# Design review: a nanobody against a Chloroflexales response regulator

The target is a response regulator from Chloroflexales, possibly a single domain of it.

Target sequence: MASVLIVEDDWMHRDFLVRLLQIKGYEVRVAVSGEDAISDIGHHMPDAVVLDMGLPGISGYQVAHMIRTGAETNQIPIIALTAFALSEDYDRAMKAGCNAFETKPVDLDALHAKLQSLIAQRSASIS

Starting nanobody (VHH), numbered sequentially rather than by an antibody scheme: DVQLQASGGGSVQAGGSLRLSCVASQNLSSNYVVGWYRQVPGSQRERVALILEDSTYYAGSVEGRFTISRDNAKNSIYLQMNNLKPEDSAVYYCRAFTFKSYWGQGTQVTVSS

Predicted structure:
Amino acid sequence: MASVLIVEDDWMHRDFLVRLLQIKGYEVRVAVSGEDAISDIGHHMPDAVVLDMGLPGISGYQVAHMIRTGAETNQIPIIALTAFALSEDYDRAMKAGCNAFETKPVDLDALHAKLQSLIAQRSASIS
Amino acid sequence: DVQLQASGGGSVQAGGSLRLSCVASQNLSSNYVVGWYRQVPGSQRERVALILEDSTYYAGSVEGRFTISRDNAKNSIYLQMNNLKPEDSAVYYCRAFTFKSYWGQGTQVTVSS
């Protein structure tokens, strides 16, 4: 059972993401801030992170960067969530170390497909 | 392990100022999130202010009144607290973390009306 950490400060968006991913069979954990996400990852590494880039305080870009600099965390798949789909947003997310992105409101089928692909690629690379 | 020593608390009347200091036992890399939390007895610790590189976070209740800063040459983290209110009374804890977290012992701030 693949585990996914959702990092999202808005309770309504968070609730929807949790419900949708649980229906797809993921074990879902949540963090409501960037600092909570960092603490959660340090306690128990997920198989993937779905990361709101517009977090207040410590931004999603900073969280992604920190994940990529950690010796044990640097290969965790990260899917960025953004309210905007400008090329600058995509470039910033990828430069921060995200593997893919989705715009809000989230297309569940697209999110699920990206999660499956990225998790499978990580497993193949580790072997 | 990193050890953190917080100081600078005390008693002050409302409208006054205090500056908290937190000294780390060793140099912290720029990847550390550093900052201040506070706790009133019987409540959970709440975030007050955090800094990571050039990015800062402030709780809404302190924004505009508190300023966090970091001096890497002195391994120190500061919280300048201006226009203090009685509801700012708490034990203030400094924290430094990446995927592992270090806490200071706390320093009491008491604001009387």

Every statement about binding here comes from a prediction, with structures and outcomes alike computed rather than measured.

## 1. F99I

The first swap replaces the aromatic ring of F99, in the binder's CDR3, with a smaller, branched isoleucine. The starting design is the reference, and it has no reliable placement on the target, so F99 has no contacts to report.

Predicted affinity is lower. The variant cannot be placed reliably either, which leaves no structural explanation for the drop. F99 stays.

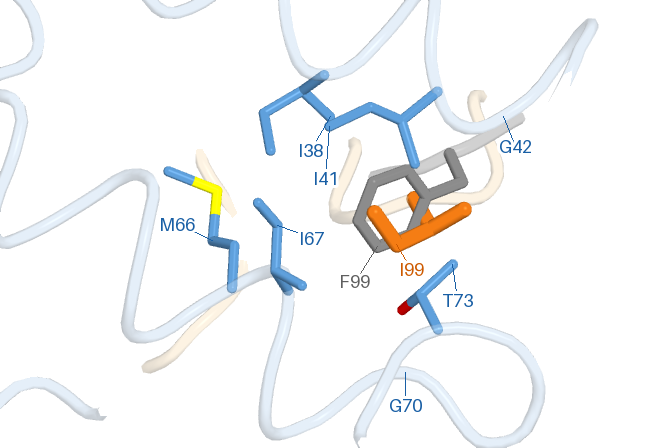
F99I is shown with the old side chain in gray, the new one in orange, and target residues in blue, including I38, I41, M66 and I67. Each close-up shows one of several predicted models, with close polar atoms joined by dashes; only those that persist from model to model count as bonds in the text.

## 2. F97L

Two positions earlier in CDR3, F97 becomes leucine, which is still hydrophobic but smaller and more flexible. With the reference's docking uncertain, the old ring has no known partners.

The swap gives much higher predicted affinity, and this design becomes the reference. The nanobody now settles on the target, with L97 against target E35, I38 and S39 on one face of a helix. Leucine probably fits this surface more easily than a broad, rigid ring, while still offering I38 a nonpolar partner.

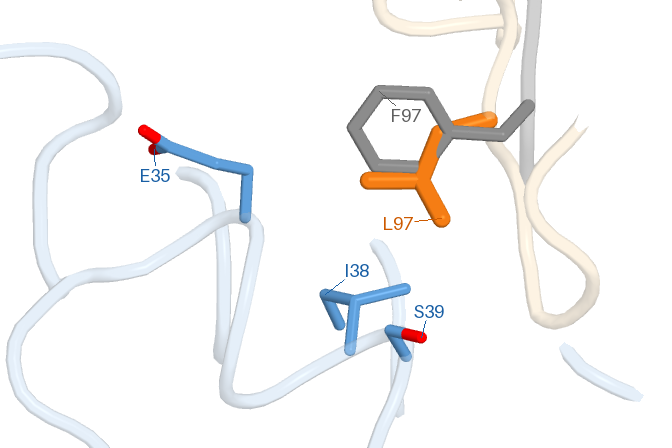
F97L is shown beside target residues E35, I38 and S39.

## 3. S101L

S101, a small polar residue in CDR3, only grazes target S39. This trial puts a bulkier, nonpolar leucine in its place.

Predicted affinity comes out far lower, and S101 is kept. The model no longer finds a dependable binding position. There may be too little room for leucine at this edge of the interface, or serine may help shape the loop, but its faint contact does not explain so large a loss.

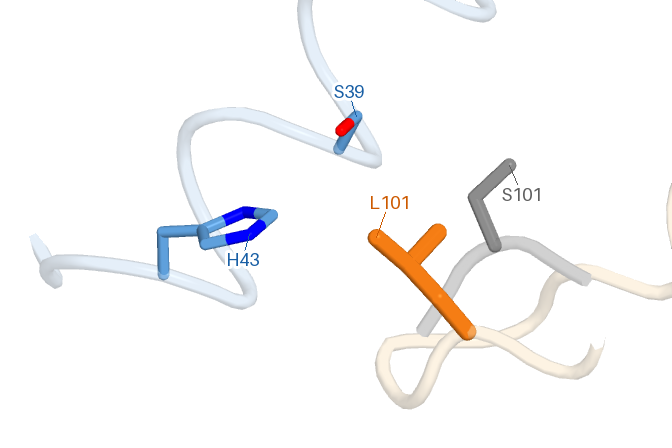
S101L appears with target residues S39 and H43.

## 4. R95F

At the base of CDR3, R95 forms a salt bridge with target D36. Swapping it for phenylalanine exchanges a long, positively charged side chain for a neutral ring.

The result is lower predicted affinity, so the reference keeps R95. F95 makes no consistent contact with the target, and binder F99 shifts its packing from target G70 to M66. A plausible reading is that arginine suits the polar, acidic surface nearby, which a ring cannot engage in the same way.

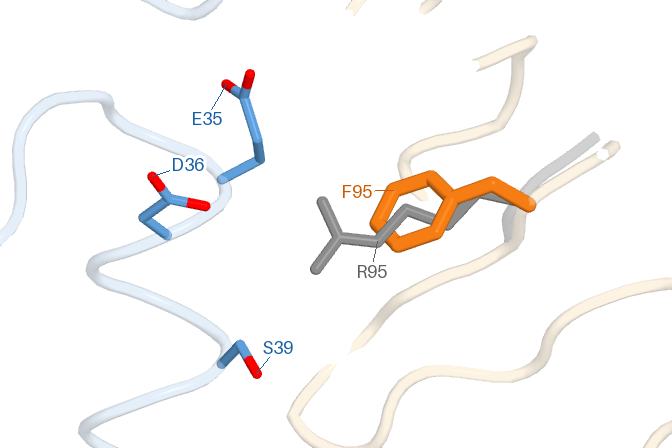
R95F is drawn with target residues E35, D36 and S39.

## 5. V34L

V34 in CDR1 has no lasting contact with the target. The swap to leucine adds one carbon and keeps the position aliphatic.

Predicted affinity is higher, and V34L joins F97L in the reference. L34 does not engage the target either, but binder F99 gains packing against target M66 and loses it against G70. The benefit may be indirect, through packing inside the nanobody that supports its loops. The F99 shift is not a sufficient explanation, since it also accompanies the drop with R95F.

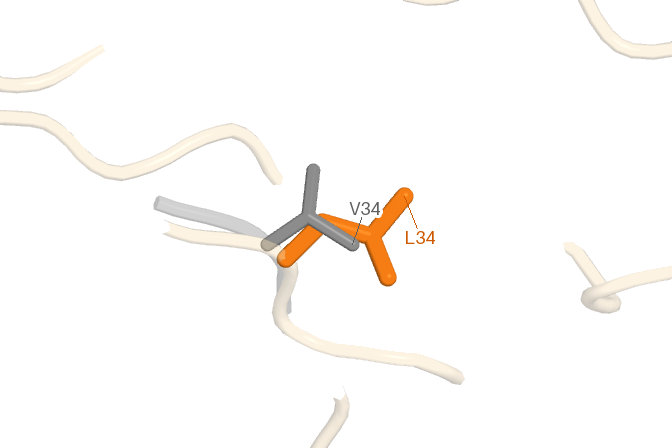
V34L is shown with no target residue close enough to draw.

## 6. L97E

Binder L97 rests against target E35, I38 and S39. Glutamate brings a negative charge to this spot on a side chain of broadly similar size.

This variant has much lower predicted affinity and is set aside. It also loses its well-defined placement on the target. The carboxylate is likely repelled by target E35, and it would be a poor partner for the hydrophobic I38.

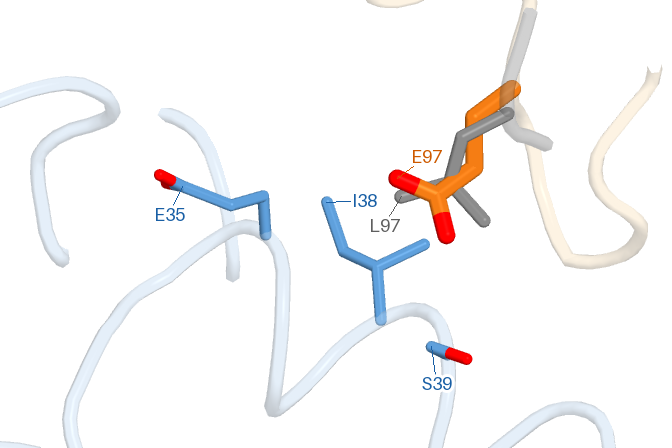
L97E is shown next to target residues E35, I38 and S39.

## 7. F99W

Binder F99 lies among target I38, I41 and G42 from one helix, M66 and I67 from another, and the loop residue T73. This trial enlarges its ring to the indole of tryptophan.

Predicted affinity is lower than the reference's, and F99 remains. W99 reaches the same target residues, but binder V33 loses its contact with target M66. The larger ring seems to gain no new partners while disturbing the packing beside it, which suggests that phenylalanine already fills the available space.

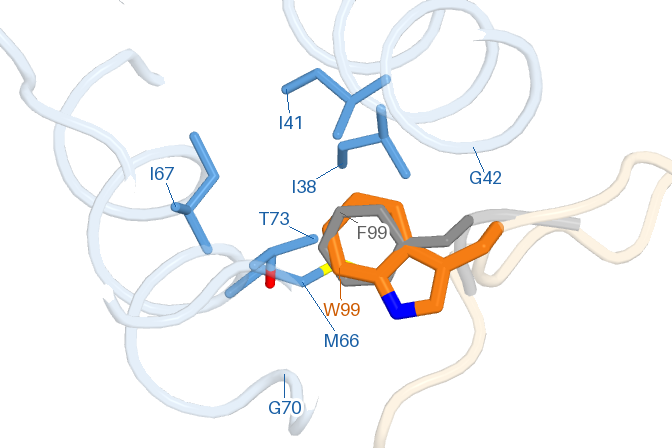
F99W is drawn among target residues I38, I41, G42, M66, I67, G70 and T73.

## 8. L50F

In CDR2, L50 sits against target E35 and I58. Phenylalanine keeps the position hydrophobic but makes it larger and flatter.

A much lower predicted affinity follows, so L50 is retained. The variant has no trustworthy docked position from which to read contacts. Crowding is a reasonable guess, as a ring may not fit where leucine meets the target, though only this one replacement is tested here.

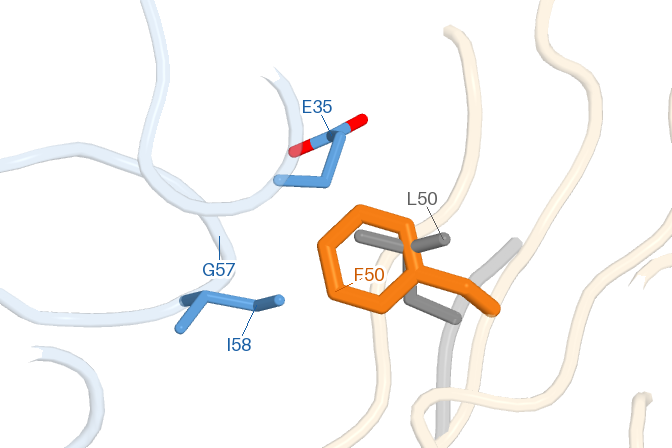
L50F appears beside target residues E35, G57 and I58.

## 9. Y57F

Binder Y57, also in CDR2, lies against G57 in a target loop. The swap to phenylalanine removes only the hydroxyl group.

Predicted affinity is essentially unchanged, and the reference keeps Y57. F57 makes the same contact with target G57. Glycine leaves the backbone exposed for a flat ring to rest on, so the ring probably supplies this contact with little help from the hydroxyl.

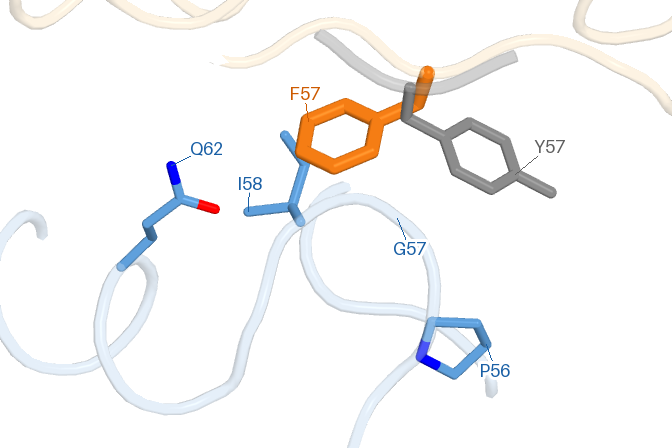
Y57F is shown with target residues P56, G57, I58 and Q62.

## 10. T98I

T98 sits between L97 and F99 in CDR3 and just brushes target I38. Isoleucine preserves its branching near the backbone while making it larger and nonpolar.

The swap leaves predicted affinity about level and is not carried forward. I98 has no stable contact with the target. The side chain probably points away from the surface its neighbors occupy, so the added hydrophobic bulk goes unused.

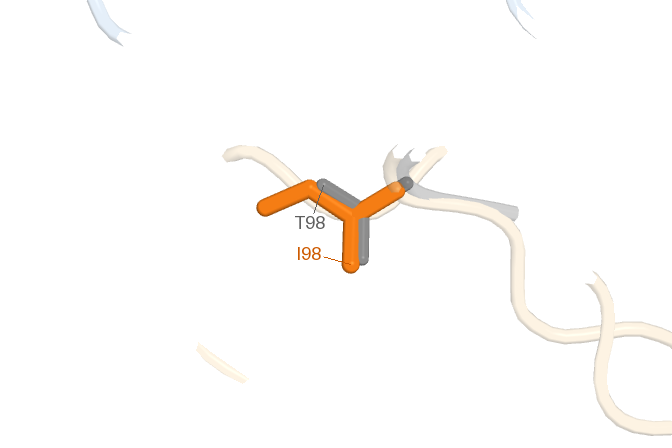
T98I is shown without target residues, as none is near enough to draw.

## 11. F99P

The ring of binder F99 contacts target I38, I41, G42, M66, I67 and T73. Proline replaces it with a short side chain that closes back onto the backbone.

Predicted affinity is far lower, and the reference stands. The complex can no longer be modelled with confidence. Proline probably cannot reach into the hydrophobic patch between the helices, and its restricted backbone may also bend CDR3. This trial cannot separate the two effects.

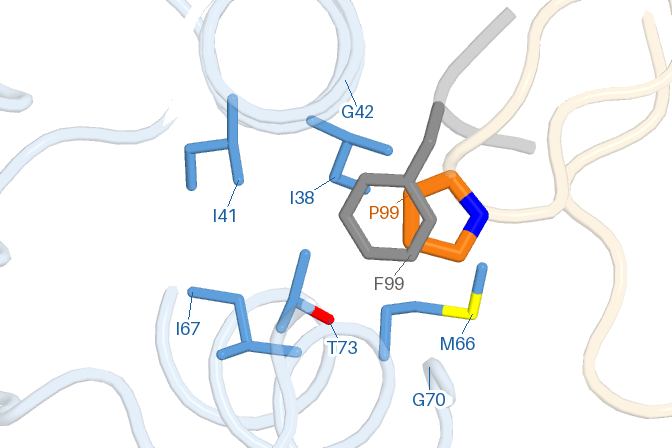
F99P is drawn with target residues including I38, I41, M66, I67 and T73.

## 12. V33I

V33 in CDR1 touches target I58 and M66. Isoleucine extends it by one carbon with the same branching at the base.

With this swap, predicted affinity is higher, and the reference becomes V33I+V34L+F97L. I33 holds on to target I58 and M66 and also reaches E35 and I38. The extra carbon likely fills a small gap, letting one side chain span both helices and the loop that carries I58.

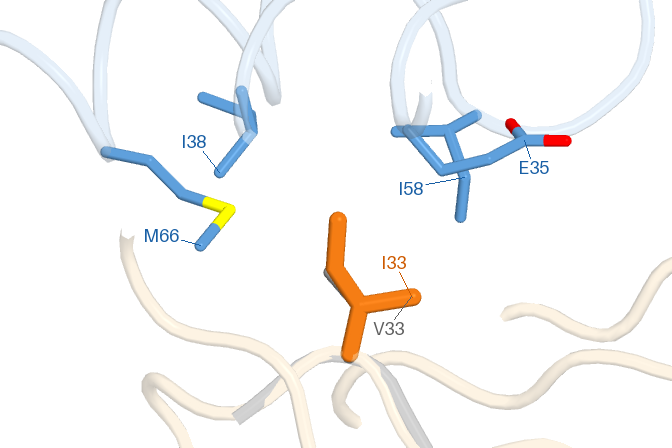
V33I is shown among target residues E35, I38, I58 and M66.

## 13. S30R

S30, earlier in CDR1, makes no sustained contact with the target. Arginine gives the position a much longer reach and a positive charge.

There is no appreciable change in predicted affinity, and S30 stays. R30 finds no steady partner either. Elsewhere, binder Y57 gains packing against target I58 and a hydrogen bond to Q62, while binder S55 loses its hydrogen bond to Q62. Position 30 appears to lie outside the interface, and the CDR2 changes may offset one another.

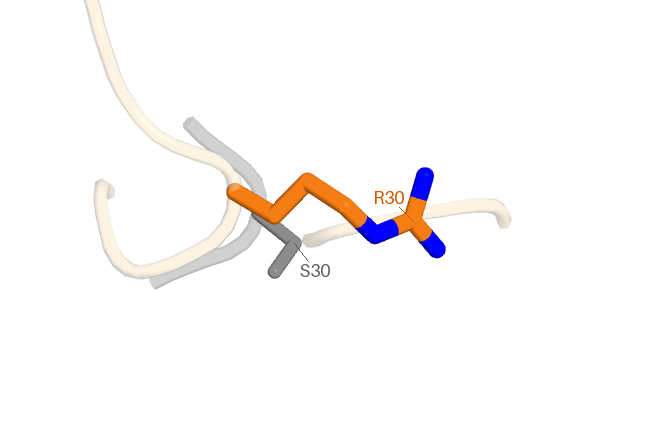
S30R appears with no target residue in drawing range.

## 14. L97F

Binder L97 contacts target E35, I38 and S39. This swap restores the starting phenylalanine, now alongside I33 and L34.

The reversal makes predicted affinity much lower, so L97 is kept. F97 still meets target E35 and I38 but no longer S39. Binder R95 gains a hydrogen bond to S39 and binder T98 gains packing against target M66, yet these do not compensate. The ring probably forces CDR3 into a poorer fit, and the preference for leucine seen in trial 2 holds with the CDR1 swaps in place.

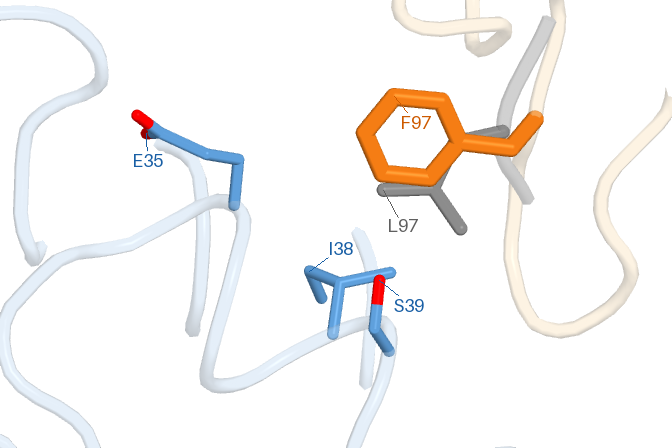
L97F is drawn beside target residues E35, I38 and S39.

## 15. F99Y

Binder F99 is surrounded by target I38, I41, G42, M66, I67 and T73. Tyrosine adds a hydroxyl at the tip of its ring.

Predicted affinity ends up far lower, and the swap is dropped. Y99 forms hydrogen bonds to target T73 and the backbone of M66. It still lies against I38, I41, G42 and T73, but its packing with M66 and I67 is gone. The new bonds apparently repay neither that loss nor the cost of taking a hydroxyl out of water into a mostly nonpolar site.

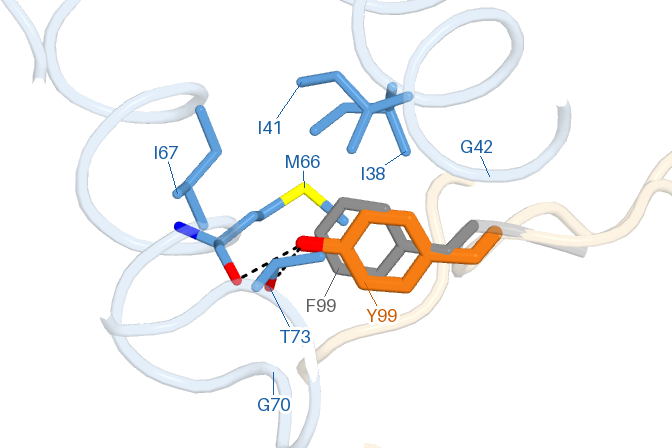
F99Y is shown among target residues I38, I41, G42, M66, I67, G70 and T73.

## 16. L97S

This trial shortens binder L97, which covers target E35, I38 and S39, to a small, polar serine.

Compared with the reference, predicted affinity is much lower, and leucine remains. S97 has only a glancing contact with target S39. Binder F99 loses target M66 and I67 and picks up G70, while binder R95 gains a salt bridge with D36 and a hydrogen bond to S39. Leucine therefore seems both to supply packing of its own and to help seat F99, and the added polar contacts do not replace those roles.

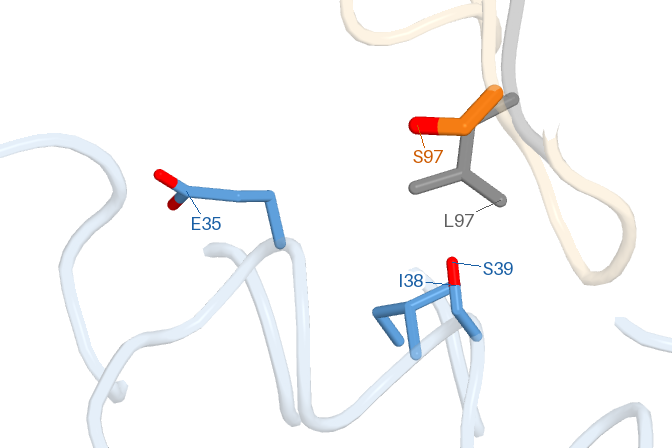
L97S appears with target residues E35, I38 and S39.

## 17. R95Y

In the current reference, binder R95 only skims target S39 and lacks its earlier salt bridge with D36. Tyrosine replaces it with a neutral ring bearing a polar tip.

Predicted affinity is lower, and R95 is retained. Y95 makes no persistent contact with the target, and binder F99 loses its packing against target I67. Since phenylalanine and tyrosine both fall short here, with or without a salt bridge to lose, that bond is unlikely to be the whole reason. Arginine may offer a general attraction to the acidic surface or help support CDR3.

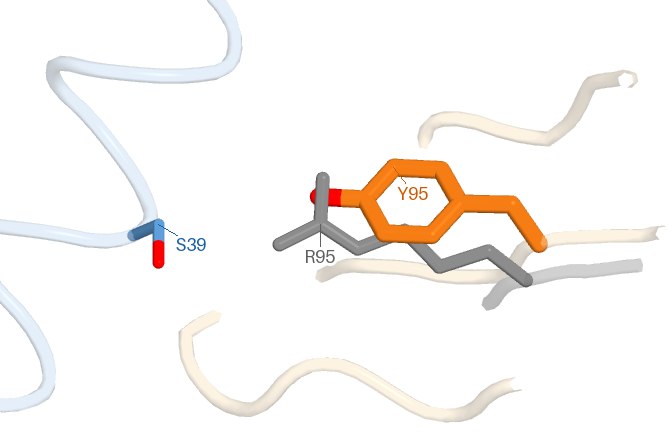
R95Y is shown with target residue S39.

## The final design

The best design is V33I+V34L+F97L, the reference since trial 12. Its predicted affinity is far higher than the starting design's, and its interface is modelled with confidence.

Final sequence: DVQLQASGGGSVQAGGSLRLSCVASQNLSSNYILGWYRQVPGSQRERVALILEDSTYYAGSVEGRFTISRDNAKNSIYLQMNNLKPEDSAVYYCRALTFKSYWGQGTQVTVSS

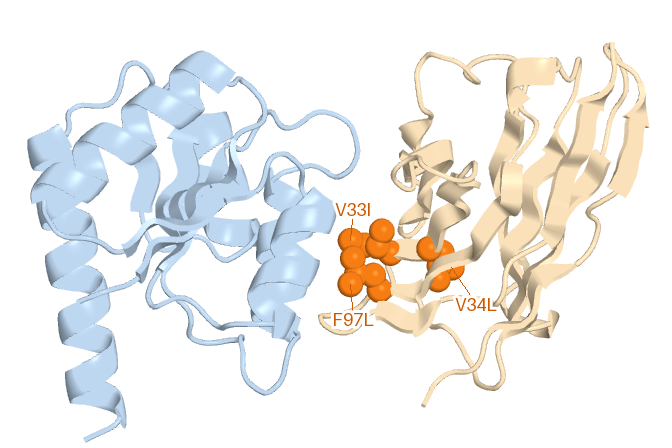
The final complex is shown with the target in pale blue, the binder in pale orange, and the side chains of V33I+V34L+F97L as orange spheres.

## What this target wants from a binder

The predictions favor closely fitted hydrophobic side chains on the surface around target I38, I58 and M66, with binder positions 97 and 99 carrying CDR3's share of the interface. At 97, leucine is strongly preferred over aromatic, acidic or small polar replacements. At 99, phenylalanine suits the patch between the helices better than tryptophan, and much better than tyrosine or proline. Isoleucine also falls short there, though it is tested only before the binder has a reliable placement.

Around this center, the predictions favor isoleucine at binder position 33, leucine at 50, and leucine at 34, which seems to act indirectly. They also favor keeping arginine at 95 and serine at 101. In the final model, framework R47 forms a salt bridge with target E35, binder L52 lies against target I58, Q62 and M66, and binder S55 hydrogen-bonds to Q62, but no trial tests those positions. The swaps tried at 30, 57 and 98 make little difference.

The changes to avoid are rings at 50, 95 or 97, a negative charge or a small polar residue at 97, leucine's bulk at 101, and a larger ring, a hydroxyl or proline at 99. Extra hydrogen bonds and salt bridges do not rescue predicted affinity when the central hydrophobic packing is disturbed.